# Reading a nanobody interface with profilin-1

The target is profilin-1, an actin-binding protein from Caenorhabditis elegans: MSGWNAYIDTMTAAAPSIKRCAIVGAADGSVWARTEADNVFKASEEELKTFVALFNDVTQVPAKGADIEGVHYVVPRTEESLIFGKKENTGFFAVKTKSAVLIAVYEGPNEVAAQVRKAVESMQTYLNNAGY

The starting binder is a nanobody: EVQLVESGGGLVQPGGSLTLSCAASGFTFRDYALAWYRQAPGKKRELVAGISSGGDTVYMDSVKGRFTISRDNAKNSVYLQMNSLRAEDTAVYYCAAPKPPPEGYGFDYWGQGTLVTVSS

Predicted complex (target, then binder):
């Protein structure tokens, strides 16, 4: 998966408030790449399988919220290929491509959330255009 | 236009209780999560509690067990029941809602706030 690590680096460089992120398979939540070392993305295989399945019907997600890395987030609303959640001073953005789900976890106020959303949506567009 | 109007703030002694209310309009209330934030003097605004469209809740650690967020979709209202109040709960409390698609990053609309003062 070393080629996929470059996309992790691109997203974290575009939005430095991203603390952890991952690219996972949309069908099964398998990890294609993730932040490592001091910032390891630590979601379990079972949790990721459950998480990517949320994209099968995003309209149901705001009713229940979402879990990532053992943290439960309220999901204020969704869009067709976008789920985002909030918990205290942290949040996440997740977007679906043809084959993958991009997940970015950040800390900070809503002002930094805009950078995170832009970074993941830019990568979503790039990967979709590349056939992924 | 989205409007969020908070009420129910006031002066209360430590250990006391208050119920905050927020009347919302200008969006399809039942479809969105709602939240309460607070801002103490000299502090940044912080998320106190959130409630999903289906009633699921999150709380900041320091209020868990003392505060309860709830919603009434028929009245387009969200509430914050605050029990066992402490001096550090003194703040302006804001009701918050997300912007409709395709904009928004979290809870992006805010009311004007209601002041809660906890002192002897």
């Amino acid at each position: 998966m070393s080629g996929w690590n470059a996309y992790i680096d691109t997203m974290t460089a575009a939005a430095p408030s991203i603390k952890r992120c991952a690219i996972v398979g949309a069908a099964d939540g398998s990890v294609w790449a993730r932040t490592e070392a001091d910032n390891v993305f630590k979601a379990s295989e079972e949790e990721l399988k459950t998480f990517v399945a949320l994209f099968n019907d995003v309209t149901q997600v705001p009713a229940k919220g979402a879990d990532i890395e053992g943290v439960h987030y309220v999901v204020p609303r969704t869009e067709e290929s976008l789920i985002f959640g909030k918990k205290e001073n942290t949040g996440f953005f997740a977007v679906k491509t043809k084959s993958a789900v991009l997940i970015a976890v950040y800390e900070g106020p809503n002002e930094v959330a805009a950078q995170v959303r832009k970074a993941v949506e830019s990568m979503q567009t790039y990967l979709n255009n590349a056939g992924y | 236009e989205v409007q969020l109007v908070e009420s129910g703030g006031g002066l209360v002694q430590p250990g006391g209780s208050l119920t905050l209310s927020c009347a919302a309009s200008g969006f399809t209330f039942r479809d969105y999560a709602l939240a309460w934030y607070r801002q103490a003097p000299g502090k940044k605004r912080e998320l106190v509690a959130g409630i999903s469209s289906g009633g699921d809740t999150v709380y900041m650690d320091s209020v868990k067990g003392r505060f309860t967020i709830s919603r009434d979709n028929a009245k387009n209202s969200v509430y914050l029941q605050m029990n066992s109040l402490r001096a550090e709960d003194t703040a302006v409390y804001y009701c918050a809602a997300p912007k409709p698609p395709p904009e928004g990053y979290g809870f992006d609309y805010w009311g004007q706030g209601t002041l809660v003062t906890v002192s002897s």

The site spans the target's helical P62, A63 and K64, a strand and loop from H72 to E79, the charged run K86, K87 and E88, and a helix bearing N110, A113, A114 and R117. The nanobody meets it with its binding loops, CDR1, CDR2 and CDR3, and part of its framework. Numbering is sequential along each chain and follows no antibody scheme.

Every complex here is modelled, so every binding outcome is a prediction rather than a measurement. Each trial modifies the incumbent, the best design so far, and is compared with it.

## Trial 1

Should we expect R30→D and T57→I to leave binding intact, or change it? They change predicted binding for the worse.

In the incumbent, R30 of CDR1 has no stable contact with the target, and T57 of CDR2 only grazes target H72. The variant cannot be placed reliably on the target, so contacts do not explain the loss, and neither substitution can be singled out. Both are dropped.

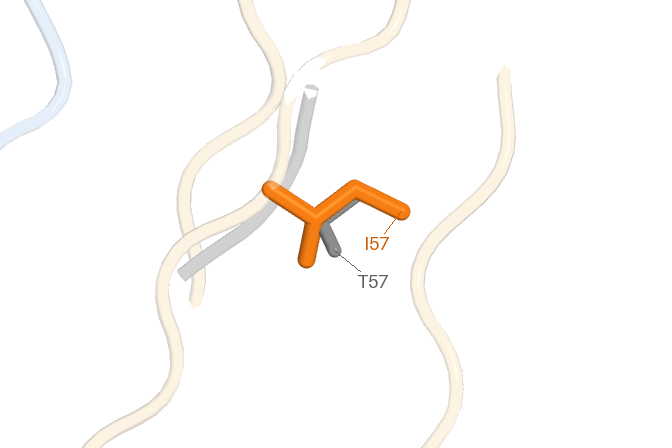
Binder T57→I is shown with the old side chain gray and the new one orange; target residues, blue in close-ups, are too distant to appear. In every panel, a dashed line is a polar contact in that particular model; a bond that most other predictions lack is treated as absent in the text.

## Trial 2

Is there any binding penalty from R30→D and P102→Y? Yes, a large one is predicted.

Binder P102, in CDR3, hydrogen-bonds through its backbone to target R117. Proline restricts backbone motion, so replacing it may loosen the loop shape that presents this bond. That is only an inference, since the variant's placement is uncertain and position 30 changes too. The incumbent stays.

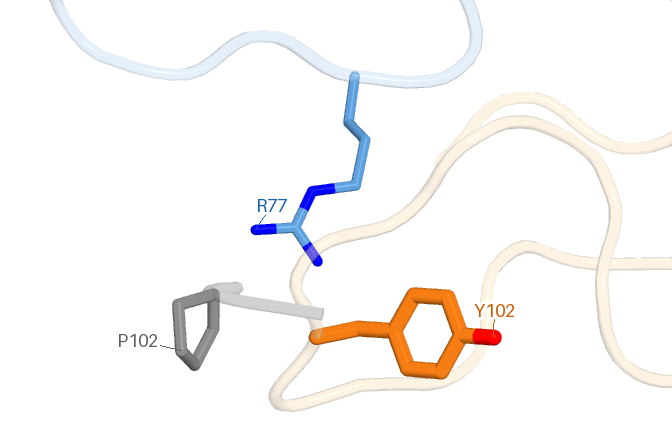
Binder P102→Y is shown near target R77, with the old binder laid onto the new pose.

## Trial 3

Does the variant with G55→D and P100→E bind less well than the incumbent? No, it is predicted to bind about as well.

Before and after, binder position 55 in CDR2 only brushes target A63, and position 100 in CDR3 only brushes target R77. Glutamate could pair with arginine, but no salt bridge appears. Elsewhere, binder D56 gains packing on target H72 and binder V58 on target K87, while binder D61 loses its backbone hydrogen bond to target E88. Neither substitution is kept.

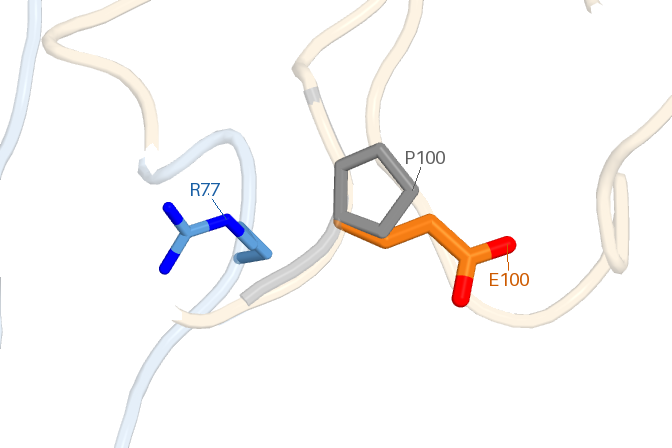
Binder P100→E is shown beside target R77.

## Trial 4

How should we rate R30→D with P102→T: helpful, harmful or neutral? The pair is very harmful to predicted binding.

Again the model finds no dependable placement, so the fate of the backbone bond from binder position 102 to target R117 is unknown. Small threonine fares as poorly as bulky tyrosine, which suggests that losing proline matters more than the replacement's size. Both variants also carry R30→D, however, so the cause is not isolated. The starting design remains the incumbent.

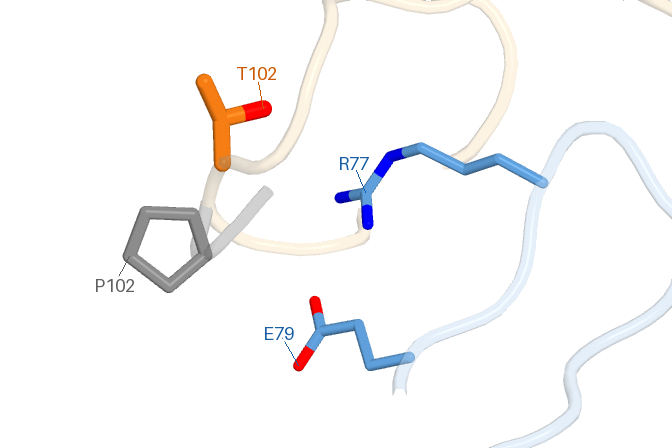
Binder P102→T is shown with target R77 and E79.

## Trial 5

Should we expect L34→M and S52→G to preserve binding, or change it? They change predicted binding greatly for the better.

Binder position 34, in CDR1, makes no lasting target contact as either residue. In CDR2, S52 hydrogen-bonds to the backbone of target A63, whereas glycine gives up that bond and lightly touches target P62 and V74. Binder D56 gains packing against target H72.

Removing a side chain may let CDR2 settle more comfortably on the target, or methionine may adjust the nanobody's internal packing. The trial cannot separate these ideas, but it shows that a design can lose a hydrogen bond and still improve. Both substitutions enter the new incumbent.

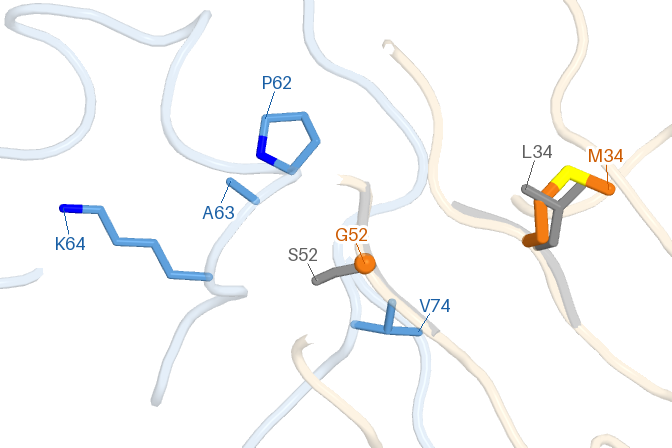
Binder S52→G and L34→M are shown with target P62, A63, K64 and V74.

## Trial 6

Is there any binding penalty from D31→T, S53→P and P100→E? None is predicted, and no bonus either.

Binder S53, in CDR2, hydrogen-bonds to the backbones of target P62 and A63 and rests against P62. Proline, lacking both an amide hydrogen and a hydroxyl, loses those bonds but lies against both residues, so nonpolar contact may compensate. Binder positions 31 and 100 still only skim target P62 and R77, respectively.

Binder V58 gains packing on target K87 and binder F107 a backbone hydrogen bond to target N110, while binder Y105 loses packing on target R117. The incumbent stays.

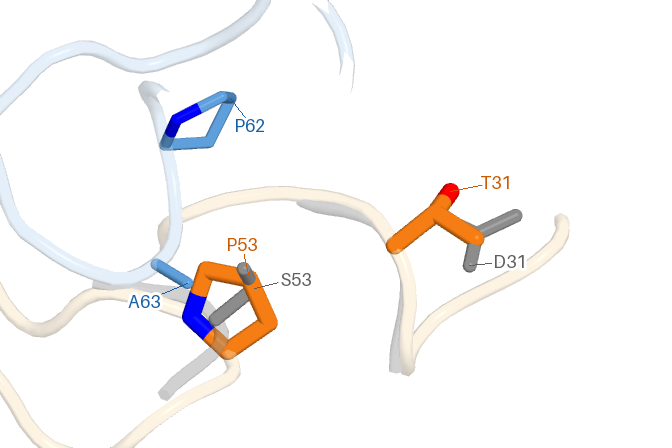
Binder S53→P and D31→T are shown with target P62 and A63.

## Trial 7

Does the variant with I51→V, S53→P and P100→E bind less well than the incumbent? No, modelled binding is about equal.

Binder P53 again trades hydrogen bonds for nonpolar contact with target P62 and A63. Shortening CDR2's I51 leaves its glancing contact with target V74 intact, and binder E100 stays at the edge of target R77. Binder V58 and F107 make the same gains as in trial 6, while binder P98 loses packing on target R77. Nothing is carried forward.

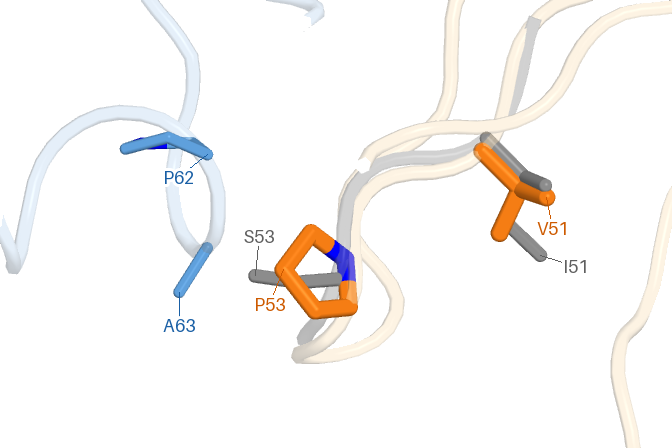
Binder S53→P and I51→V are shown with target P62 and A63.

## Trial 8

Do S53→T, G54→A and P101→A help, hurt or make no difference? Together they hurt predicted binding.

Binder T53 keeps serine's contacts, while A54 replaces glycine's backbone hydrogen bond to target A63 with packing. In CDR3, P101 lies against target R77 and E79, whereas alanine makes a backbone hydrogen bond to R77.

The effects spread. The backbone bond of binder P102 switches from target R117 to R77, binder Y105 gains contact with target F93 and N110, and framework L47 loses its packing on target K86 and K87. This rearrangement may account for the loss, though no single substitution can be blamed. All are set aside.

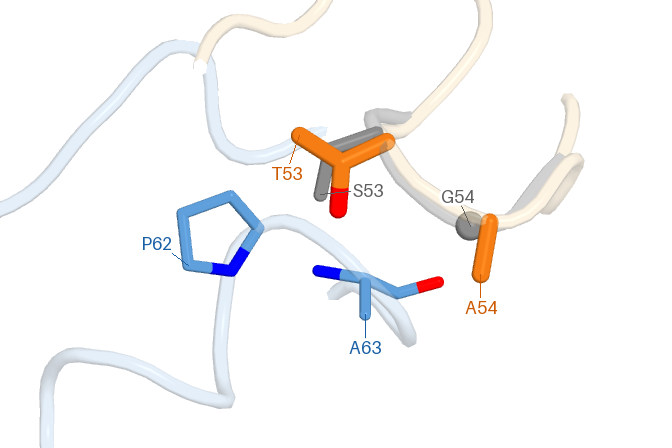
Binder S53→T and G54→A are shown with target P62 and A63.

## Trial 9

Should we expect D31→T, P100→E and P101→A to leave binding intact, or change it? They change predicted binding slightly for the better.

Binder T31 and E100 remain marginal to target P62 and R77, like the residues they replace. Binder A101 keeps proline's packing on target E79 but loses that on R77. The rearrangement of trial 8 does not recur, so alanine here does not force it. The contacts do not explain the small gain, and all three substitutions join the incumbent.

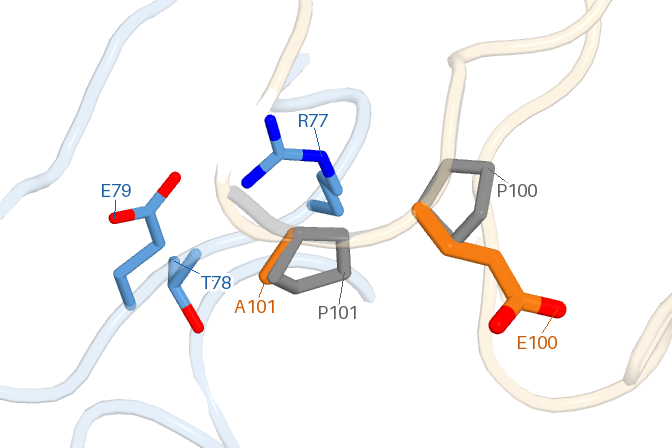
Binder P101→A and P100→E are shown with target R77, T78 and E79.

## Trial 10

Is there any binding penalty from I51→V, S53→T and G54→A? None; the prediction is a slight bonus.

Binder V51 still just reaches target V74, and binder T53 preserves the hydrogen bonds to target P62 and A63. Binder A54 sits against target A63, which glycine only grazes in the incumbent. An extra methyl group plausibly suits this small nonpolar patch, but the same T53 and A54 occur in the poorer variant of trial 8, so any benefit seems to depend on the surrounding sequence. This variant becomes the incumbent.

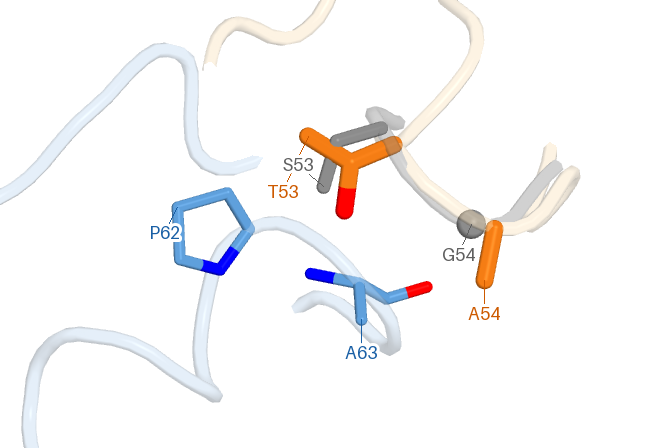
Binder S53→T and G54→A are shown beside target P62 and A63.

## Trial 11

Does the Y32→S variant bind less well than the incumbent? No, it is predicted to bind about as well.

In CDR1, Y32 lies against target R77, a common arrangement for an aromatic ring and arginine. Serine loses that contact and merely brushes target P76. Because this substitution comes alone, we can infer that the ring is dispensable here, perhaps because CDR3 also holds target R77. The incumbent keeps Y32.

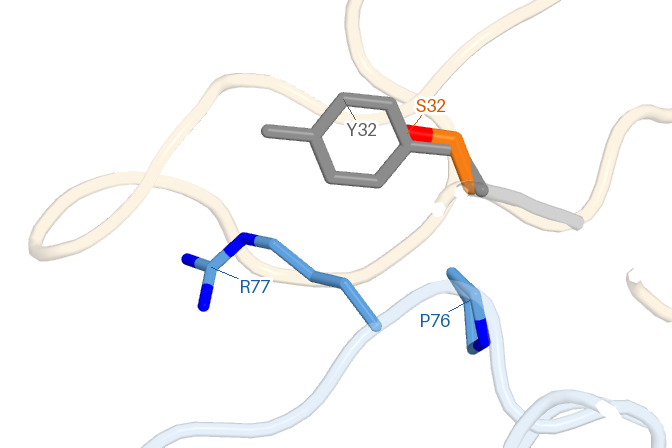
Binder Y32→S is shown with target P76 and R77.

## Trial 12

How should we rate R30→N, T31→V and A101→P: helpful, harmful or neutral? They are neutral for predicted binding.

Binder position 30 still has no settled contact, and valine at 31 touches target P62 as faintly as threonine does. Restoring binder P101 adds packing on target R77 to that on E79, without evident benefit. This cautions against crediting alanine alone for trial 9. The incumbent is unchanged.

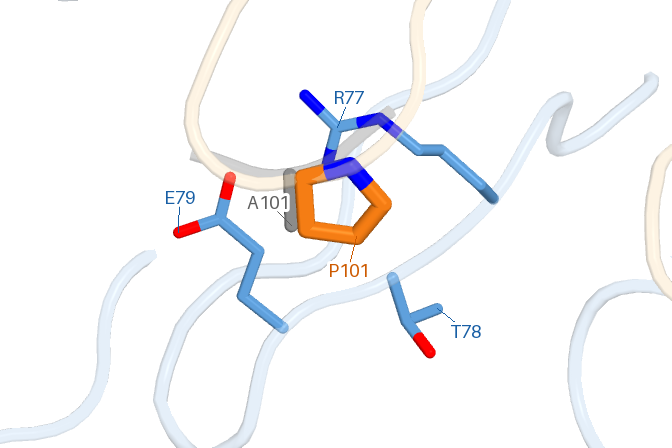
Binder A101→P is shown with target R77, T78 and E79.

## Trial 13

Should we expect R30→D to leave binding intact, or change it? It leaves predicted binding essentially intact.

Neither side chain engages the target consistently, which probably explains why reversing the charge matters so little. Suspicion for trials 1, 2 and 4 therefore shifts toward binder positions 57 and 102, although those trials use a different incumbent. The substitution is not kept.

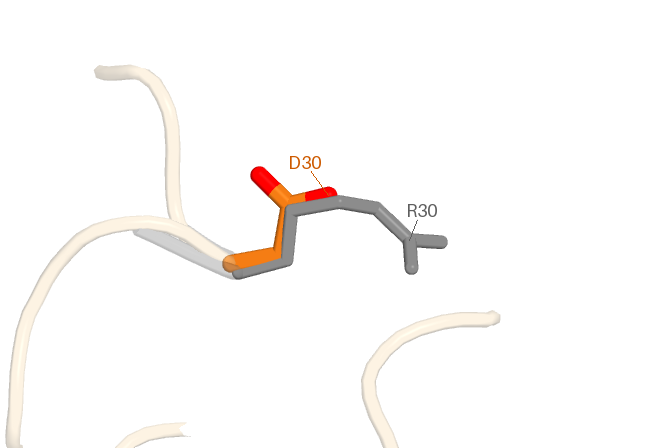
Binder R30→D is shown with no target residue near enough to draw.

## Trial 14

Is there any binding penalty from R30→D, A33→G and A101→P? The prediction shows neither penalty nor bonus.

In CDR1, A33 both packs against target P76 and shares a backbone hydrogen bond with it. Glycine loses the packing but keeps the bond, which needs no side chain. Binder D30 remains unengaged, binder P101 regains target R77, and binder V58 loses packing on target K87. These shifts may be minor or may cancel. The incumbent stays.

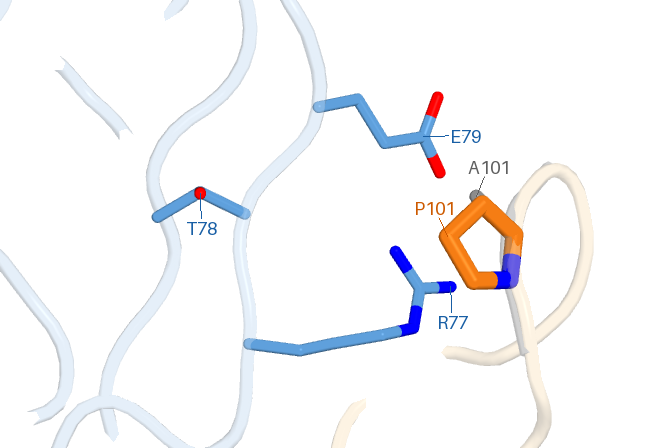
Binder A101→P is shown beside target R77, T78 and E79.

## Trial 15

Does the variant with R30→D, Y59→F and A101→P bind less well than the incumbent? No, computed binding is about the same.

Binder position 59, in CDR2, hydrogen-bonds to target K87 through its backbone, and the bond survives removal of tyrosine's hydroxyl. Binder D30 again finds no stable partner, and binder P101 rests on target R77 and E79. None of these substitutions is adopted.

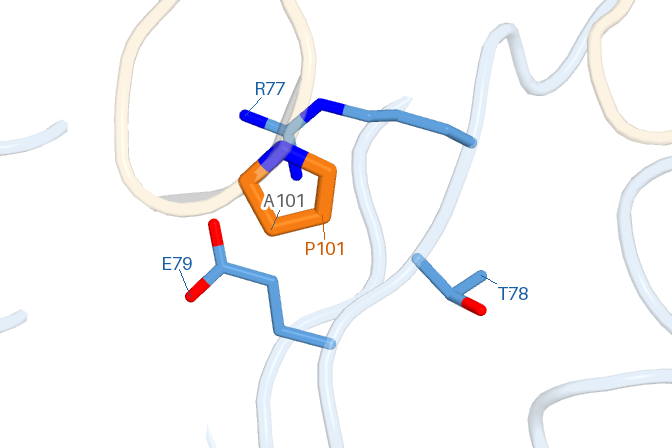
Binder A101→P is shown near target R77, T78 and E79.

## The design and its target

The best design overall comes from trial 10: EVQLVESGGGLVQPGGSLTLSCAASGFTFRTYAMAWYRQAPGKKRELVAGVGTAGDTVYMDSVKGRFTISRDNAKNSVYLQMNSLRAEDTAVYYCAAPKEAPEGYGFDYWGQGTLVTVSS

It carries D31→T, L34→M, I51→V, S52→G, S53→T, G54→A, P100→E and P101→A. Its interface is modelled with confidence, and its predicted binding is far better than the start's, with the largest step coming from L34→M and S52→G together.

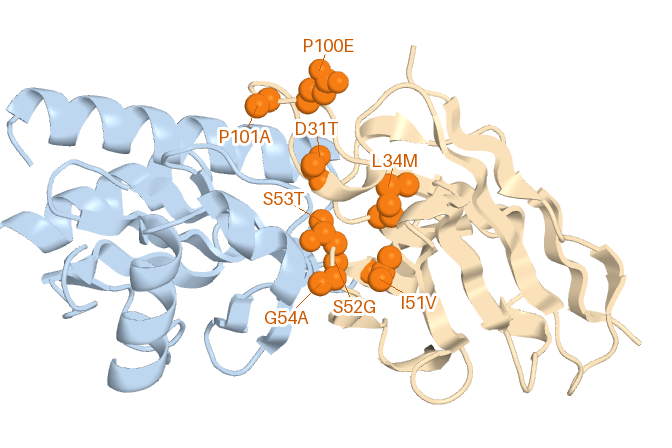
The whole final complex is shown with the target pale blue, the binder pale orange and side chains that differ from the start as orange spheres.

The predictions favor a compact CDR2 against target P62 and A63: glycine at binder position 52, alongside M34, then threonine or serine at 53 and a small residue at 54. Proline is also tolerated at 53. Nearby, the polar side chain of binder D56 hydrogen-bonds to target H72.

The favored design also retains nonpolar and aromatic packing that no trial tests directly. Binder V58 covers target H72 to V74, binder P98 and F107 meet target P76, binder Y105 lies on target A113, A114 and R117, and framework L47 and M60 meet target E88.

Many hydrogen bonds use the binder's backbone, linking A33 to target P76, Y59 to target K87, K99 and E103 to target R77, and P102 and G104 to target R117. Loop shape therefore seems more useful than added negative charge, while binder positions 30 to 33, 59, 100 and 101 tolerate some variety. The predictions favor keeping proline at 102 and, less certainly, threonine at 57, and avoiding the combination of T53, A54 and A101 without the accompanying T31, V51 and E100.